Designing an antibody Fv against an iron-binding protein from Paenibacillaceae

The target is an iron-binding protein from Paenibacillaceae, or possibly one domain of it: MSKVKITKYDEGPFVIQGSFELVDGSGNTFQTSDTIAVCRCGQSKTQPFCDATHKTCGFREASSAQ

The starting Fv, numbered sequentially along each chain (H: marks heavy-chain residues, L: light-chain ones, and target residues have no prefix): VH: QVQLQQSGAELMNPGASVKISCKSTGYIKGFSDTEWVKQRPGHGLEWMGEIYPIVLITNHNEKFKGKAIFTADASSNTAYMELSSLTSEDSAVYYCARGATYKGIREKYWGQGTLVTVSA VL: DVLMTQTPLSLPVSLGDQASISCRSSQTLLSSYGVNLLEWYLQKPGQSPKLLIYKASNRYSGVPDRVSGSGSGTDFTLKISRVEAEDLGVYYCFQIHDFPPTFGGGTKLEIK

Predicted complex (target, then binder):
Amino acid sequence: MSKVKITKYDEGPFVIQGSFELVDGSGNTFQTSDTIAVCRCGQSKTQPFCDATHKTCGFREASSAQ
Amino acid sequence: QVQLQQSGAELMNPGASVKISCKSTGYIKGFSDTEWVKQRPGHGLEWMGEIYPIVLITNHNEKFKGKAIFTADASSNTAYMELSSLTSEDSAVYYCARGATYKGIREKYWGQGTLVTVSA
Amino acid sequence: DVLMTQTPLSLPVSLGDQASISCRSSQTLLSSYGVNLLEWYLQKPGQSPKLLIYKASNRYSGVPDRVSGSGSGTDFTLKISRVEAEDLGVYYCFQIHDFPPTFGGGTKLEIK
Repeated sequence: MSKVKITKYDEGPFVIQGSFELVDGSGNTFQTSDTIAVCRCGQSKTQPFCDATHKTCGFREASSAQ
Repeated sequence: QVQLQQSGAELMNPGASVKISCKSTGYIKGFSDTEWVKQRPGHGLEWMGEIYPIVLITNHNEKFKGKAIFTADASSNTAYMELSSLTSEDSAVYYCARGATYKGIREKYWGQGTLVTVSA
Repeated sequence: DVLMTQTPLSLPVSLGDQASISCRSSQTLLSSYGVNLLEWYLQKPGQSPKLLIYKASNRYSGVPDRVSGSGSGTDFTLKISRVEAEDLGVYYCFQIHDFPPTFGGGTKLEIK
């Protein structure tokens, strides 16, 4: 059983790797590769995908799994 | 420790193309890009653009759109910049740099620079 | 593009002096998250640039206490309390608040 890996980067996106579907709230599927970056800062101009705006907006977040 | 090694100096004819490599060794914690910076004598430092190798996101300074193309091979930890239609204005030292933030702390590493000289 | 203006262009000093370098941006660098997106770099002769200060005032790893950054919005200052030989070179400010990121024109710190 393979798991999808989702990595939360401090002050950056979620990166999703593996076999998955990304679906909008109406059930329509986004076109994706097997590795994507999803915006966490809320400011990407290409939502839901990262465009590096987390750097220019100064997105602040750090957390570690415990 | 992280090290960035760039390909060697290039002597080029006008109108040619050149591809500069930037190989990383060591592990960078965080979501990291490779950035490219031009340094021409008398013109200071210019940010050219970036690539995020894991997802191949690229962003260009509009000034260099059409001049520079950024690619990457994540399996070899190598990023590339290709310059096309070379002129004397492209004669410069080109740096790659990698940056990331981890636990609020900034990391930034630079290659040694690659001199490109375009003959007159 | 955001214009980054550094003053002075050349700063001759004696070793042990205090040095102060100004950087002014044409637009605010204070982000909506309350972070000043301004960095300082030092480029020593024959070397690549090295990060000194990020987020306007945070020292990068290995940067001595005598190097400090301050300021907010459009006006930023780099100070060196006691200049040593290893501090000589060209200092650049660099903004990442507005795309594309832009460097200041540089300030050469050199011996009188």

All structures and binding effects described here are computed predictions, and none has been measured.

1. The first round takes H:phenylalanine 31 to glycine and H:isoleucine 54 to phenylalanine, and the predicted effect is strongly negative. In the starting design, our template, H:Phe31 of CDR-H1 lies against Tyr9, Pro13, Val15 and His54, while H:Ile54 only grazes Val15, Gln17 and Thr35. The variant has no reliable pose. Stripping the ring from that largely nonpolar patch is a plausible cause, but the edits cannot be separated.

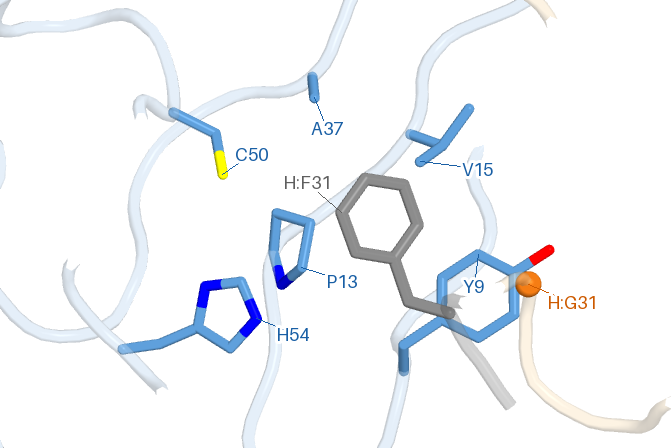
H:phenylalanine 31 to glycine near Tyr9, Pro13, Val15 and His54, with the variant laid onto the template's pose; in the close-ups, old side chains are gray, new ones orange and target residues blue. Here and below, any dashes link polar atoms that lie close in one sampled model; only those that persist from model to model count as bonds in the text.

2. Changing H:tyrosine 52 to proline and H:valine 55 to tyrosine gives a poorer predicted binder. In the template these CDR-H2 residues rest on the target, H:Tyr52 on Ala52 and H:Val55 on the strand at Thr35, Ile36 and Ala37. Proline could distort the loop and tyrosine could be too bulky, but with the variant's placement uncertain, both remain guesses.

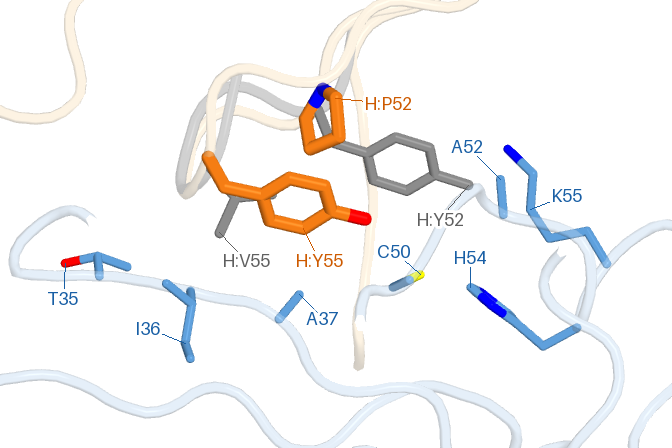
H:tyrosine 52 to proline and H:valine 55 to tyrosine, with Thr35, Ile36, Ala37 and Ala52.

3. L:serine 31 to phenylalanine, together with L:leucine 37 to isoleucine, is predicted to be deleterious. In CDR-L1, L:Ser31 touches Cys57 and hydrogen-bonds to its backbone, and L:Leu37 covers Thr56 and Gly58. Phenylalanine has no hydroxyl for that bond, and isoleucine branches closer to the main chain. Either might matter, though again there is no trustworthy pose to inspect.

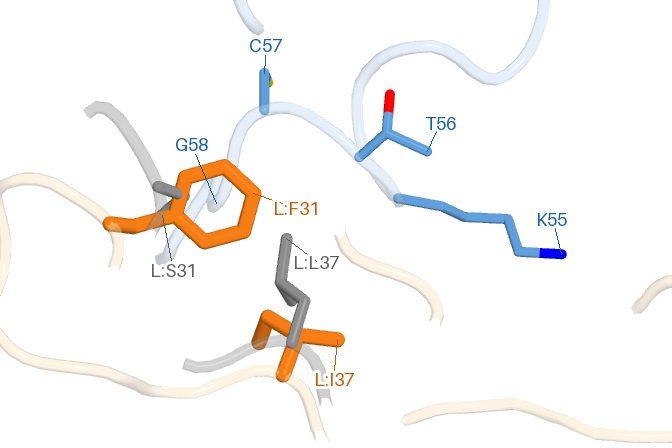
L:serine 31 to phenylalanine and L:leucine 37 to isoleucine, beside Thr56, Cys57 and Gly58.

4. L:tyrosine 33 to tryptophan and L:phenylalanine 99 to arginine produce a predicted gain. Tryptophan gives up the tyrosine's hydrogen bond to the Cys41 backbone, but keeps Cys57, Gly58 and Phe59 and extends to Arg60, where it also makes a backbone hydrogen bond. In CDR-L3, where phenylalanine had no lasting contact, L:Arg99 forms a salt bridge with Asp51 and bonds to its backbone. Elsewhere, H:Lys103 gains a hydrogen bond to Ser64, and L:Ser32 one to Gln43. Both edits enter the template, their individual shares unknown.

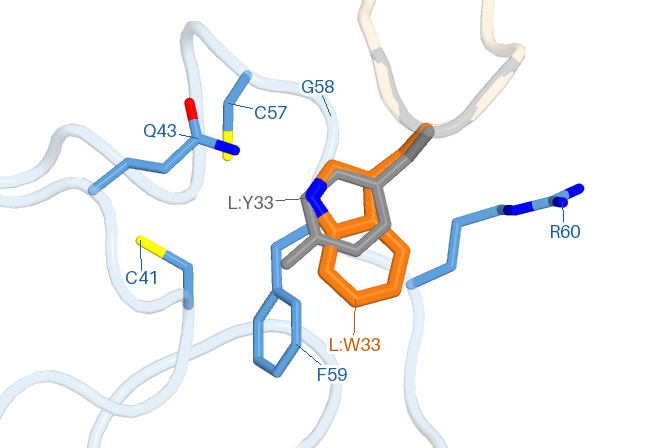
L:tyrosine 33 to tryptophan, with Cys41 and the stretch from Cys57 to Arg60.

5. With H:lysine 103 to asparagine and L:valine 35 to glutamine, the design is a better predicted binder. H:Asn103 retains the backbone hydrogen bond to Asp10, adds one to Glu11 and meets Ala62, while the Ser64 bond goes. Its neighbours H:Thr101 and H:Gly104 also engage Glu11, which loses its salt bridge to L:Lys55. L:Gln35 sits against Arg60, as valine did. A closer fit of CDR-H3 to the acidic loop may explain the gain, and both edits are carried forward.

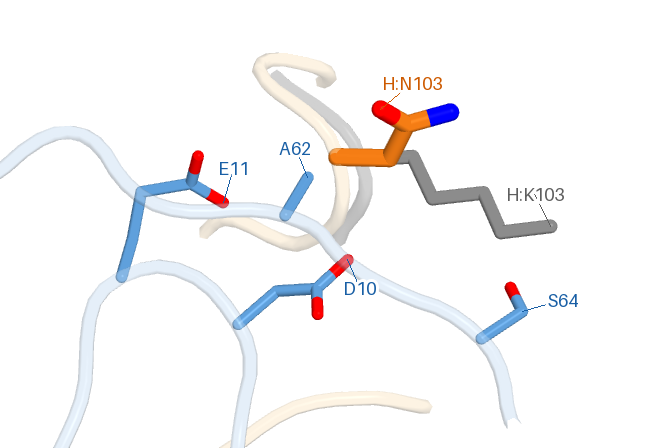
H:lysine 103 to asparagine, among Asp10, Glu11, Ala62 and Ser64.

6. L:arginine 99 to histidine, on its own, is a predicted loss. The salt bridge and the hydrogen bond to the Asp51 backbone both disappear, and histidine finds no stable partner. Being shorter and mostly uncharged, it is presumably a poor substitute for a guanidinium group that reaches the carboxylate. Arginine stays.

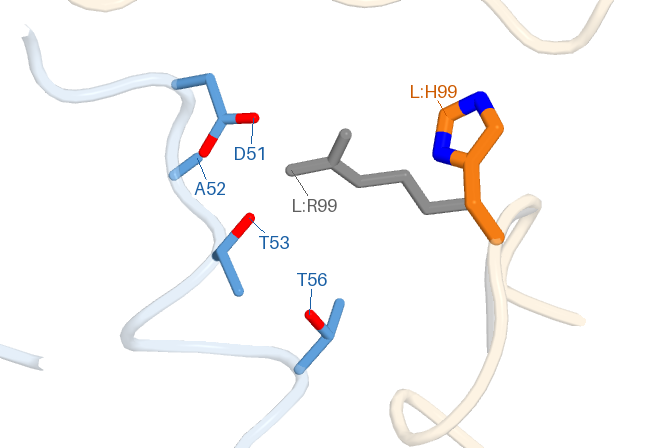
L:arginine 99 to histidine, near Asp51, Ala52, Thr53 and Thr56.

7. L:histidine 97 to valine is predicted to be beneficial. Either residue only brushes Thr56, so direct contact does not explain it. The changes appear in CDR-L1: L:Trp33 now has a main-chain hydrogen bond with Cys57, and L:Gln35 lies against Gly58 and bonds to its backbone. The smaller valine may let that loop settle onto the target. It joins the template.

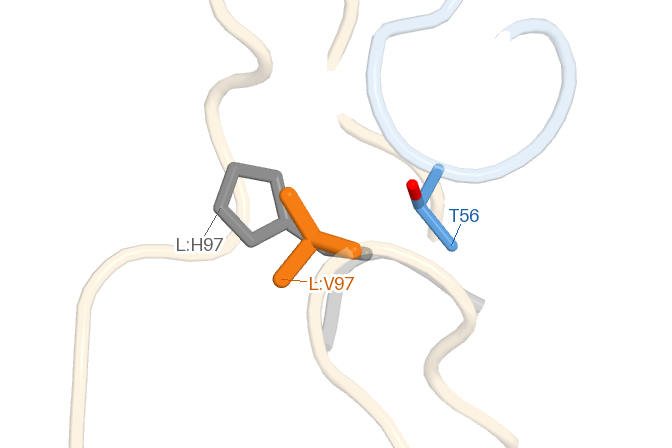
L:histidine 97 to valine, next to Thr56.

8. For L:tryptophan 33 to leucine with L:lysine 55 to aspartate, the predicted effect is negative. Aspartate replaces a like-charge encounter with Arg60 by a salt bridge, which looks attractive. But leucine, while keeping Cys57 to Phe59, falls short of Arg60, and H:Arg106 now comes close to that same positive charge. CDR-H3 also loosens, with H:Tyr102 leaving Asp10 and H:Asn103 leaving Glu11 and Ala62. The new ion pair apparently cannot make up for all this.

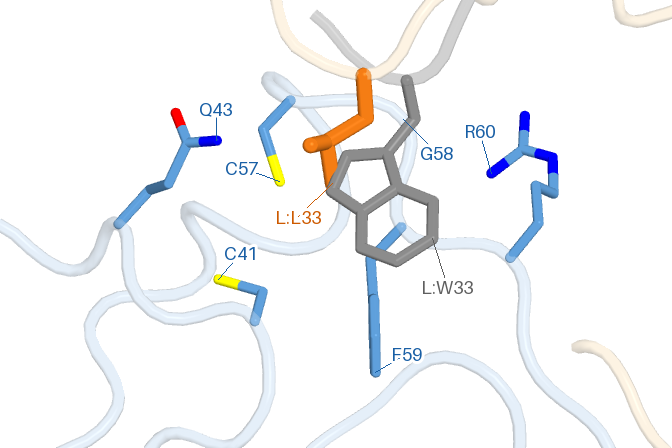
L:tryptophan 33 to leucine, with Cys57, Gly58, Phe59 and Arg60.

9. H:glycine 104 to threonine plus L:leucine 37 to methionine yields a poorer predicted binder. The backbone bond from position 104 to Glu11 is lost, as is the hold of H:Asn103 on Glu11 and Ala62, although L:Lys55 regains its salt bridge to Glu11. Glycine may permit a turn that threonine resists. Methionine keeps Gly58 but loses Thr56, and L:Gln35 no longer bonds to Gly58. Either edit could be responsible.

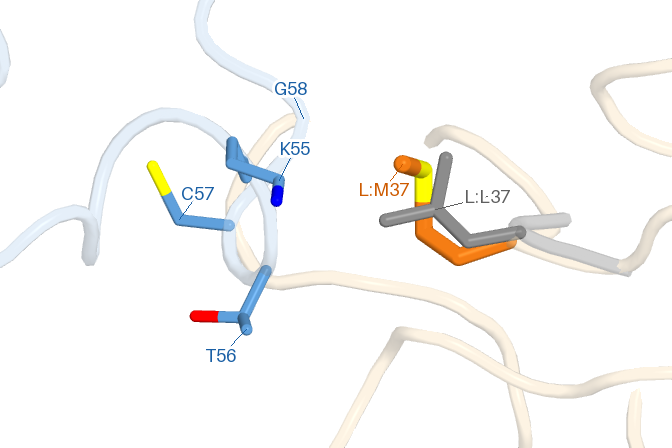
L:leucine 37 to methionine, facing Lys55, Thr56, Cys57 and Gly58.

10. H:glycine 30 to proline and H:isoleucine 54 to phenylalanine bring a large predicted loss. Both sites are marginal: position 30 skims Tyr9 before and after, and position 54 goes from light contact with Tyr9, Val15 and Thr35 to Thr35 alone. Further off, H:Val55 loses Thr35, H:Thr101 loses Glu11 and H:Tyr102 loses Asp10. This suggests disturbed heavy-chain loops, from proline's rigidity, the ring's bulk or both.

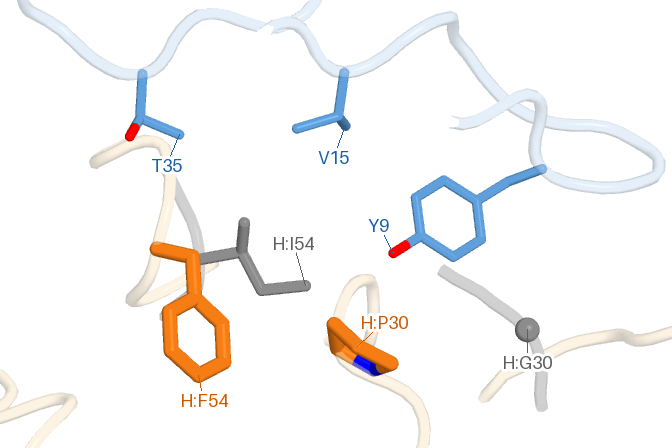
H:glycine 30 to proline and H:isoleucine 54 to phenylalanine, near Tyr9, Val15 and Thr35.

11. Taking H:isoleucine 57 to proline and L:arginine 99 to glycine is predicted to be highly deleterious. Proline loses the isoleucine's contact with Cys50, and glycine has nothing to offer Asp51. CDR-H2 seems to shift: H:Ile54 picks up Val15 and H:Leu56 picks up Cys50, but H:Val55 leaves Ile36 and Ala37, and H:Asn59 loses its bond to the Asp51 backbone. Asp51 is thus released by both chains, which may account for the size of the loss.

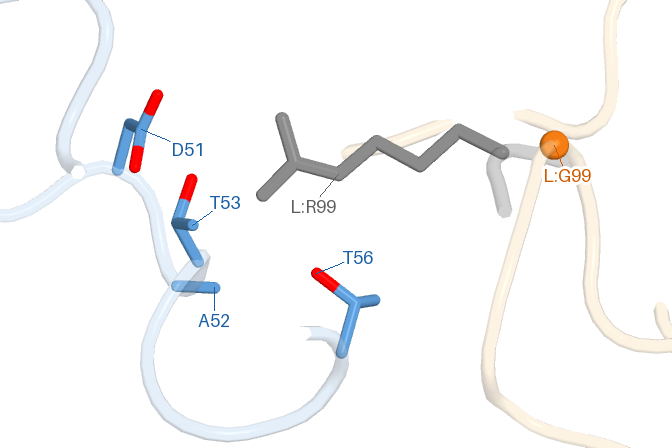
L:arginine 99 to glycine, with Asp51, Ala52, Thr53 and Thr56.

12. The pairing of H:phenylalanine 31 to isoleucine with H:isoleucine 54 to proline makes a much poorer predicted binder. H:Ile31 reaches Tyr9 and Pro13 but not Val15 or His54, and H:Pro54 keeps only a glancing contact with Thr35. Both edits withdraw from Val15, probably leaving this patch poorly covered, and proline may also strain CDR-H2.

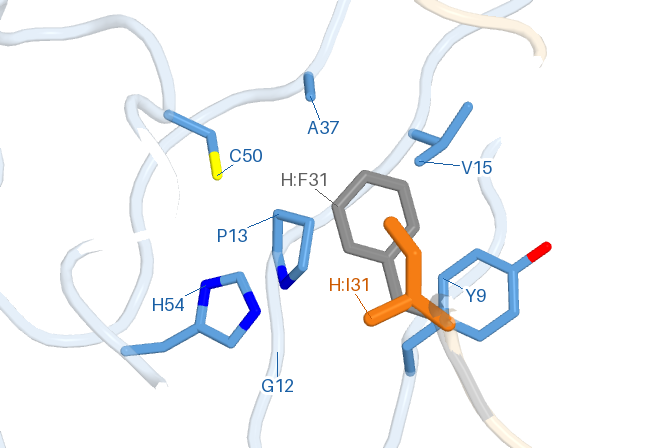
H:phenylalanine 31 to isoleucine, beside Tyr9, Pro13, Val15 and His54.

13. H:lysine 108 to tyrosine is predicted to be neutral. Neither side chain at this CDR-H3 position makes a persistent contact with the target, which is probably why exchanging a charge for a ring matters so little. The template keeps its lysine.

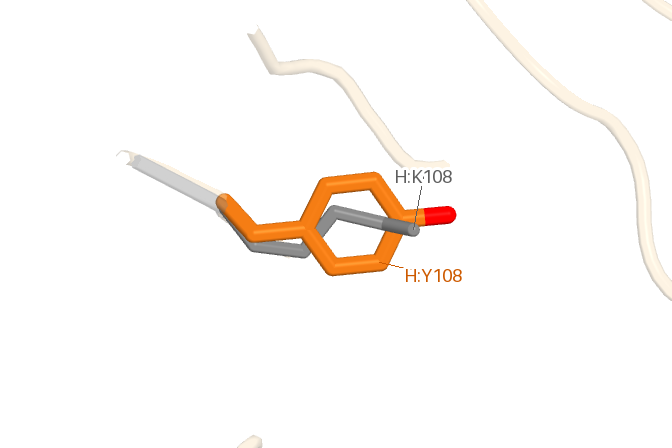
H:lysine 108 to tyrosine, with no target residue near enough to draw.

14. L:leucine 37 to valine has a strongly negative predicted effect. Where leucine sits firmly against Thr56 and Gly58, valine merely grazes them and Lys55, and the bond from L:Gln35 to the Gly58 backbone is lost. As the only edit here, it shows how sensitive the position is. Hydrophobicity alone seems insufficient, and leucine's length and shape are probably what fit.

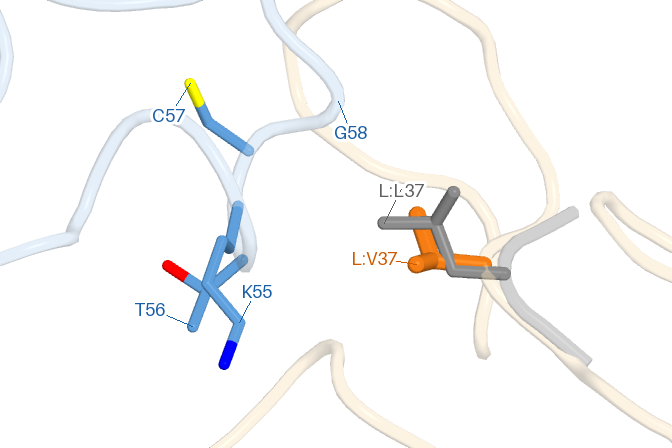
L:leucine 37 to valine, opposite Lys55, Thr56, Cys57 and Gly58.

15. Returning H:asparagine 103 to lysine while changing L:isoleucine 96 to serine gives a predicted loss. Lysine keeps the backbone bond to Asp10 and adds a salt bridge to it, along with hydrogen bonds to Ser64 and the Ser63 backbone, but gives up Glu11 and Ala62. Position 96 stays in faint contact with Lys55 and Thr56, while L:Gln35 no longer nestles against Gly58. The result fits a preference for asparagine, though the serine could equally be the cause.

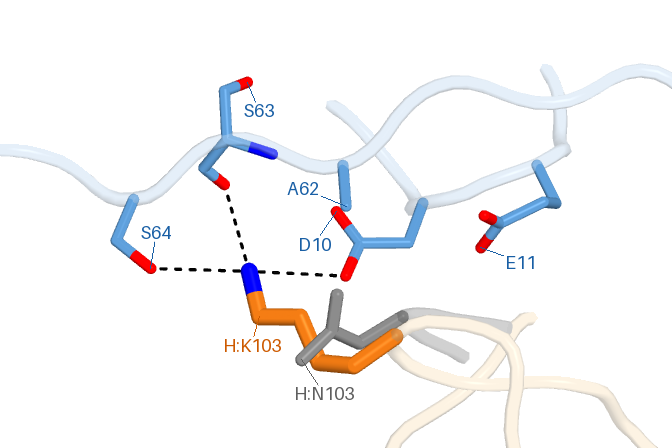
H:asparagine 103 to lysine, with Asp10, Glu11, Ala62, Ser63 and Ser64.

16. L:valine 97 to histidine and L:arginine 99 to leucine are together predicted to be severely deleterious. Leucine makes none of arginine's interactions with Asp51. Histidine brushes Thr56 as valine did, but the CDR-L1 contacts with Cys57 and Gly58 gained in round 7 vanish. That reversal supports an indirect role for L:Val97, and the two losses probably add up.

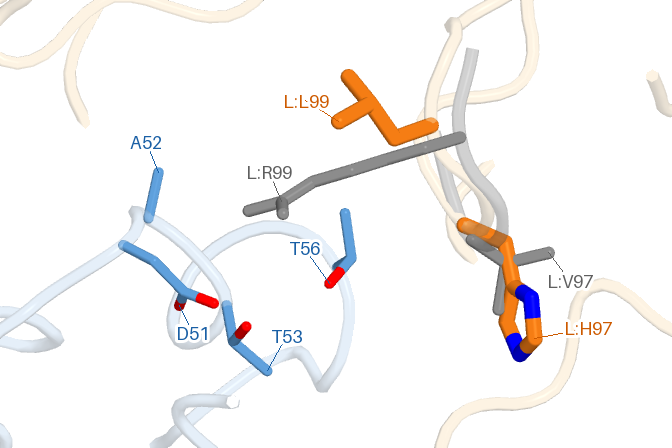
L:valine 97 to histidine and L:arginine 99 to leucine, near Asp51 and Thr56.

17. H:tyrosine 52 to histidine with L:leucine 37 to glutamate is a poorer predicted binder. The smaller ring loses Ala52, and H:Val55 slides from Thr35 and Ile36 to Val15. Glutamate only skims Lys55, Thr56 and Gly58, forming no salt bridge with the lysine, and the L:Gln35 bond to Gly58 again goes. Both edits give up close packing, so either may contribute.

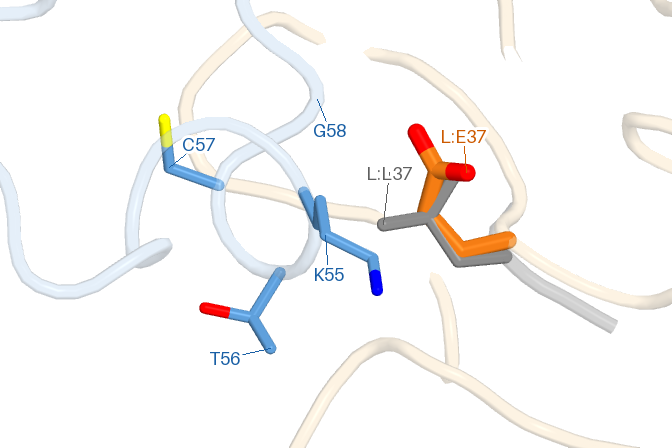
L:leucine 37 to glutamate, alongside Lys55, Thr56, Cys57 and Gly58.

18. The predicted effect of H:phenylalanine 31 to leucine is negative. Like isoleucine in round 12, leucine holds Tyr9 and Pro13 but misses Val15 and His54. H:Val55 moves over to Val15 at the expense of Thr35 and Ile36. With no second edit to confuse matters, this suggests that the breadth of the aromatic ring is needed to span the patch.

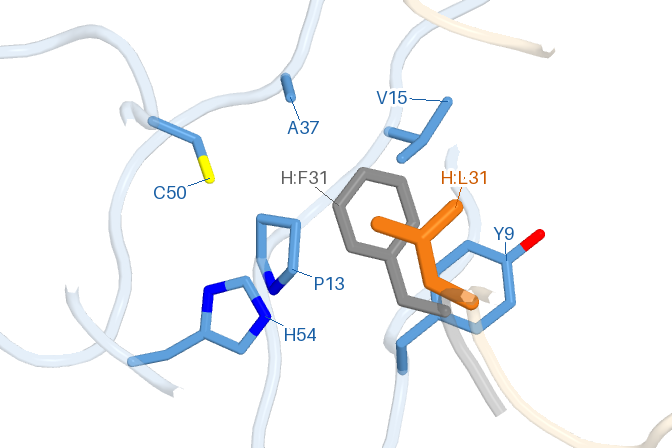
H:phenylalanine 31 to leucine, with Tyr9, Pro13, Val15 and His54.

The best design is the template as it stands after round 7, a far better predicted binder than the start, with a confidently modelled interface. It carries H:Asn103, L:Trp33, L:Gln35, L:Val97 and L:Arg99: VH: QVQLQQSGAELMNPGASVKISCKSTGYIKGFSDTEWVKQRPGHGLEWMGEIYPIVLITNHNEKFKGKAIFTADASSNTAYMELSSLTSEDSAVYYCARGATYNGIREKYWGQGTLVTVSA VL: DVLMTQTPLSLPVSLGDQASISCRSSQTLLSSWGQNLLEWYLQKPGQSPKLLIYKASNRYSGVPDRVSGSGSGTDFTLKISRVEAEDLGVYYCFQIVDRPPTFGGGTKLEIK

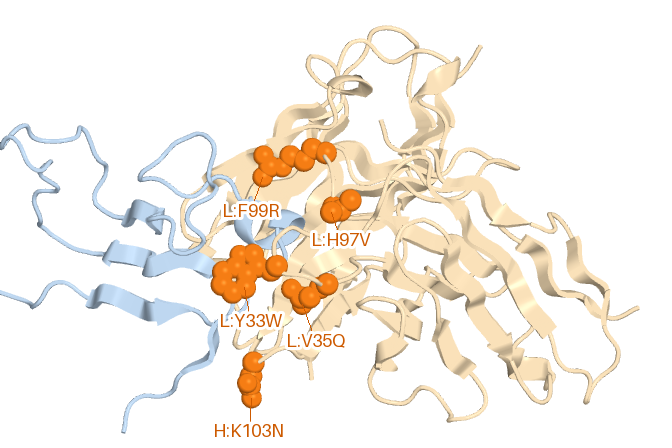
The whole final complex, with the target pale blue, the binder pale orange and the side chains that differ from the start as orange spheres.

What the predictions favor for this target is clearest at the positions edited alone: an aromatic H:Phe31 across Tyr9, Pro13, Val15 and His54; leucine at L:37 against Thr56 and Gly58; a long, positive L:Arg99 for Asp51; and valine rather than histidine at L:97, apparently to help seat CDR-L1.

The rest leans on paired edits and modelled contacts. The stretch from Cys57 to Arg60 appears to suit the broad ring of L:Trp33, with L:Ser31 and L:Gln35 bonding to its backbone. Asp10 and Glu11 are held largely through main-chain bonds from H:Asn103 and H:Gly104. In CDR-H2, H:Tyr52, H:Val55 and H:Ile57 supply close packing, and H:Asn59 bonds to the Asp51 backbone. Lys55 forms salt bridges with the acidic H:Asp33, H:Glu35 and H:Glu50, which no round tests.

The predictions argue against shrinking H:Phe31, L:Leu37 or L:Arg99 and, less directly, against prolines in CDR-H1 or CDR-H2 and bulky rings at H:54 or H:55. Nor is an extra salt bridge enough: in rounds 8, 9 and 15, it comes with lost packing and backbone bonds, and predicted binding falls.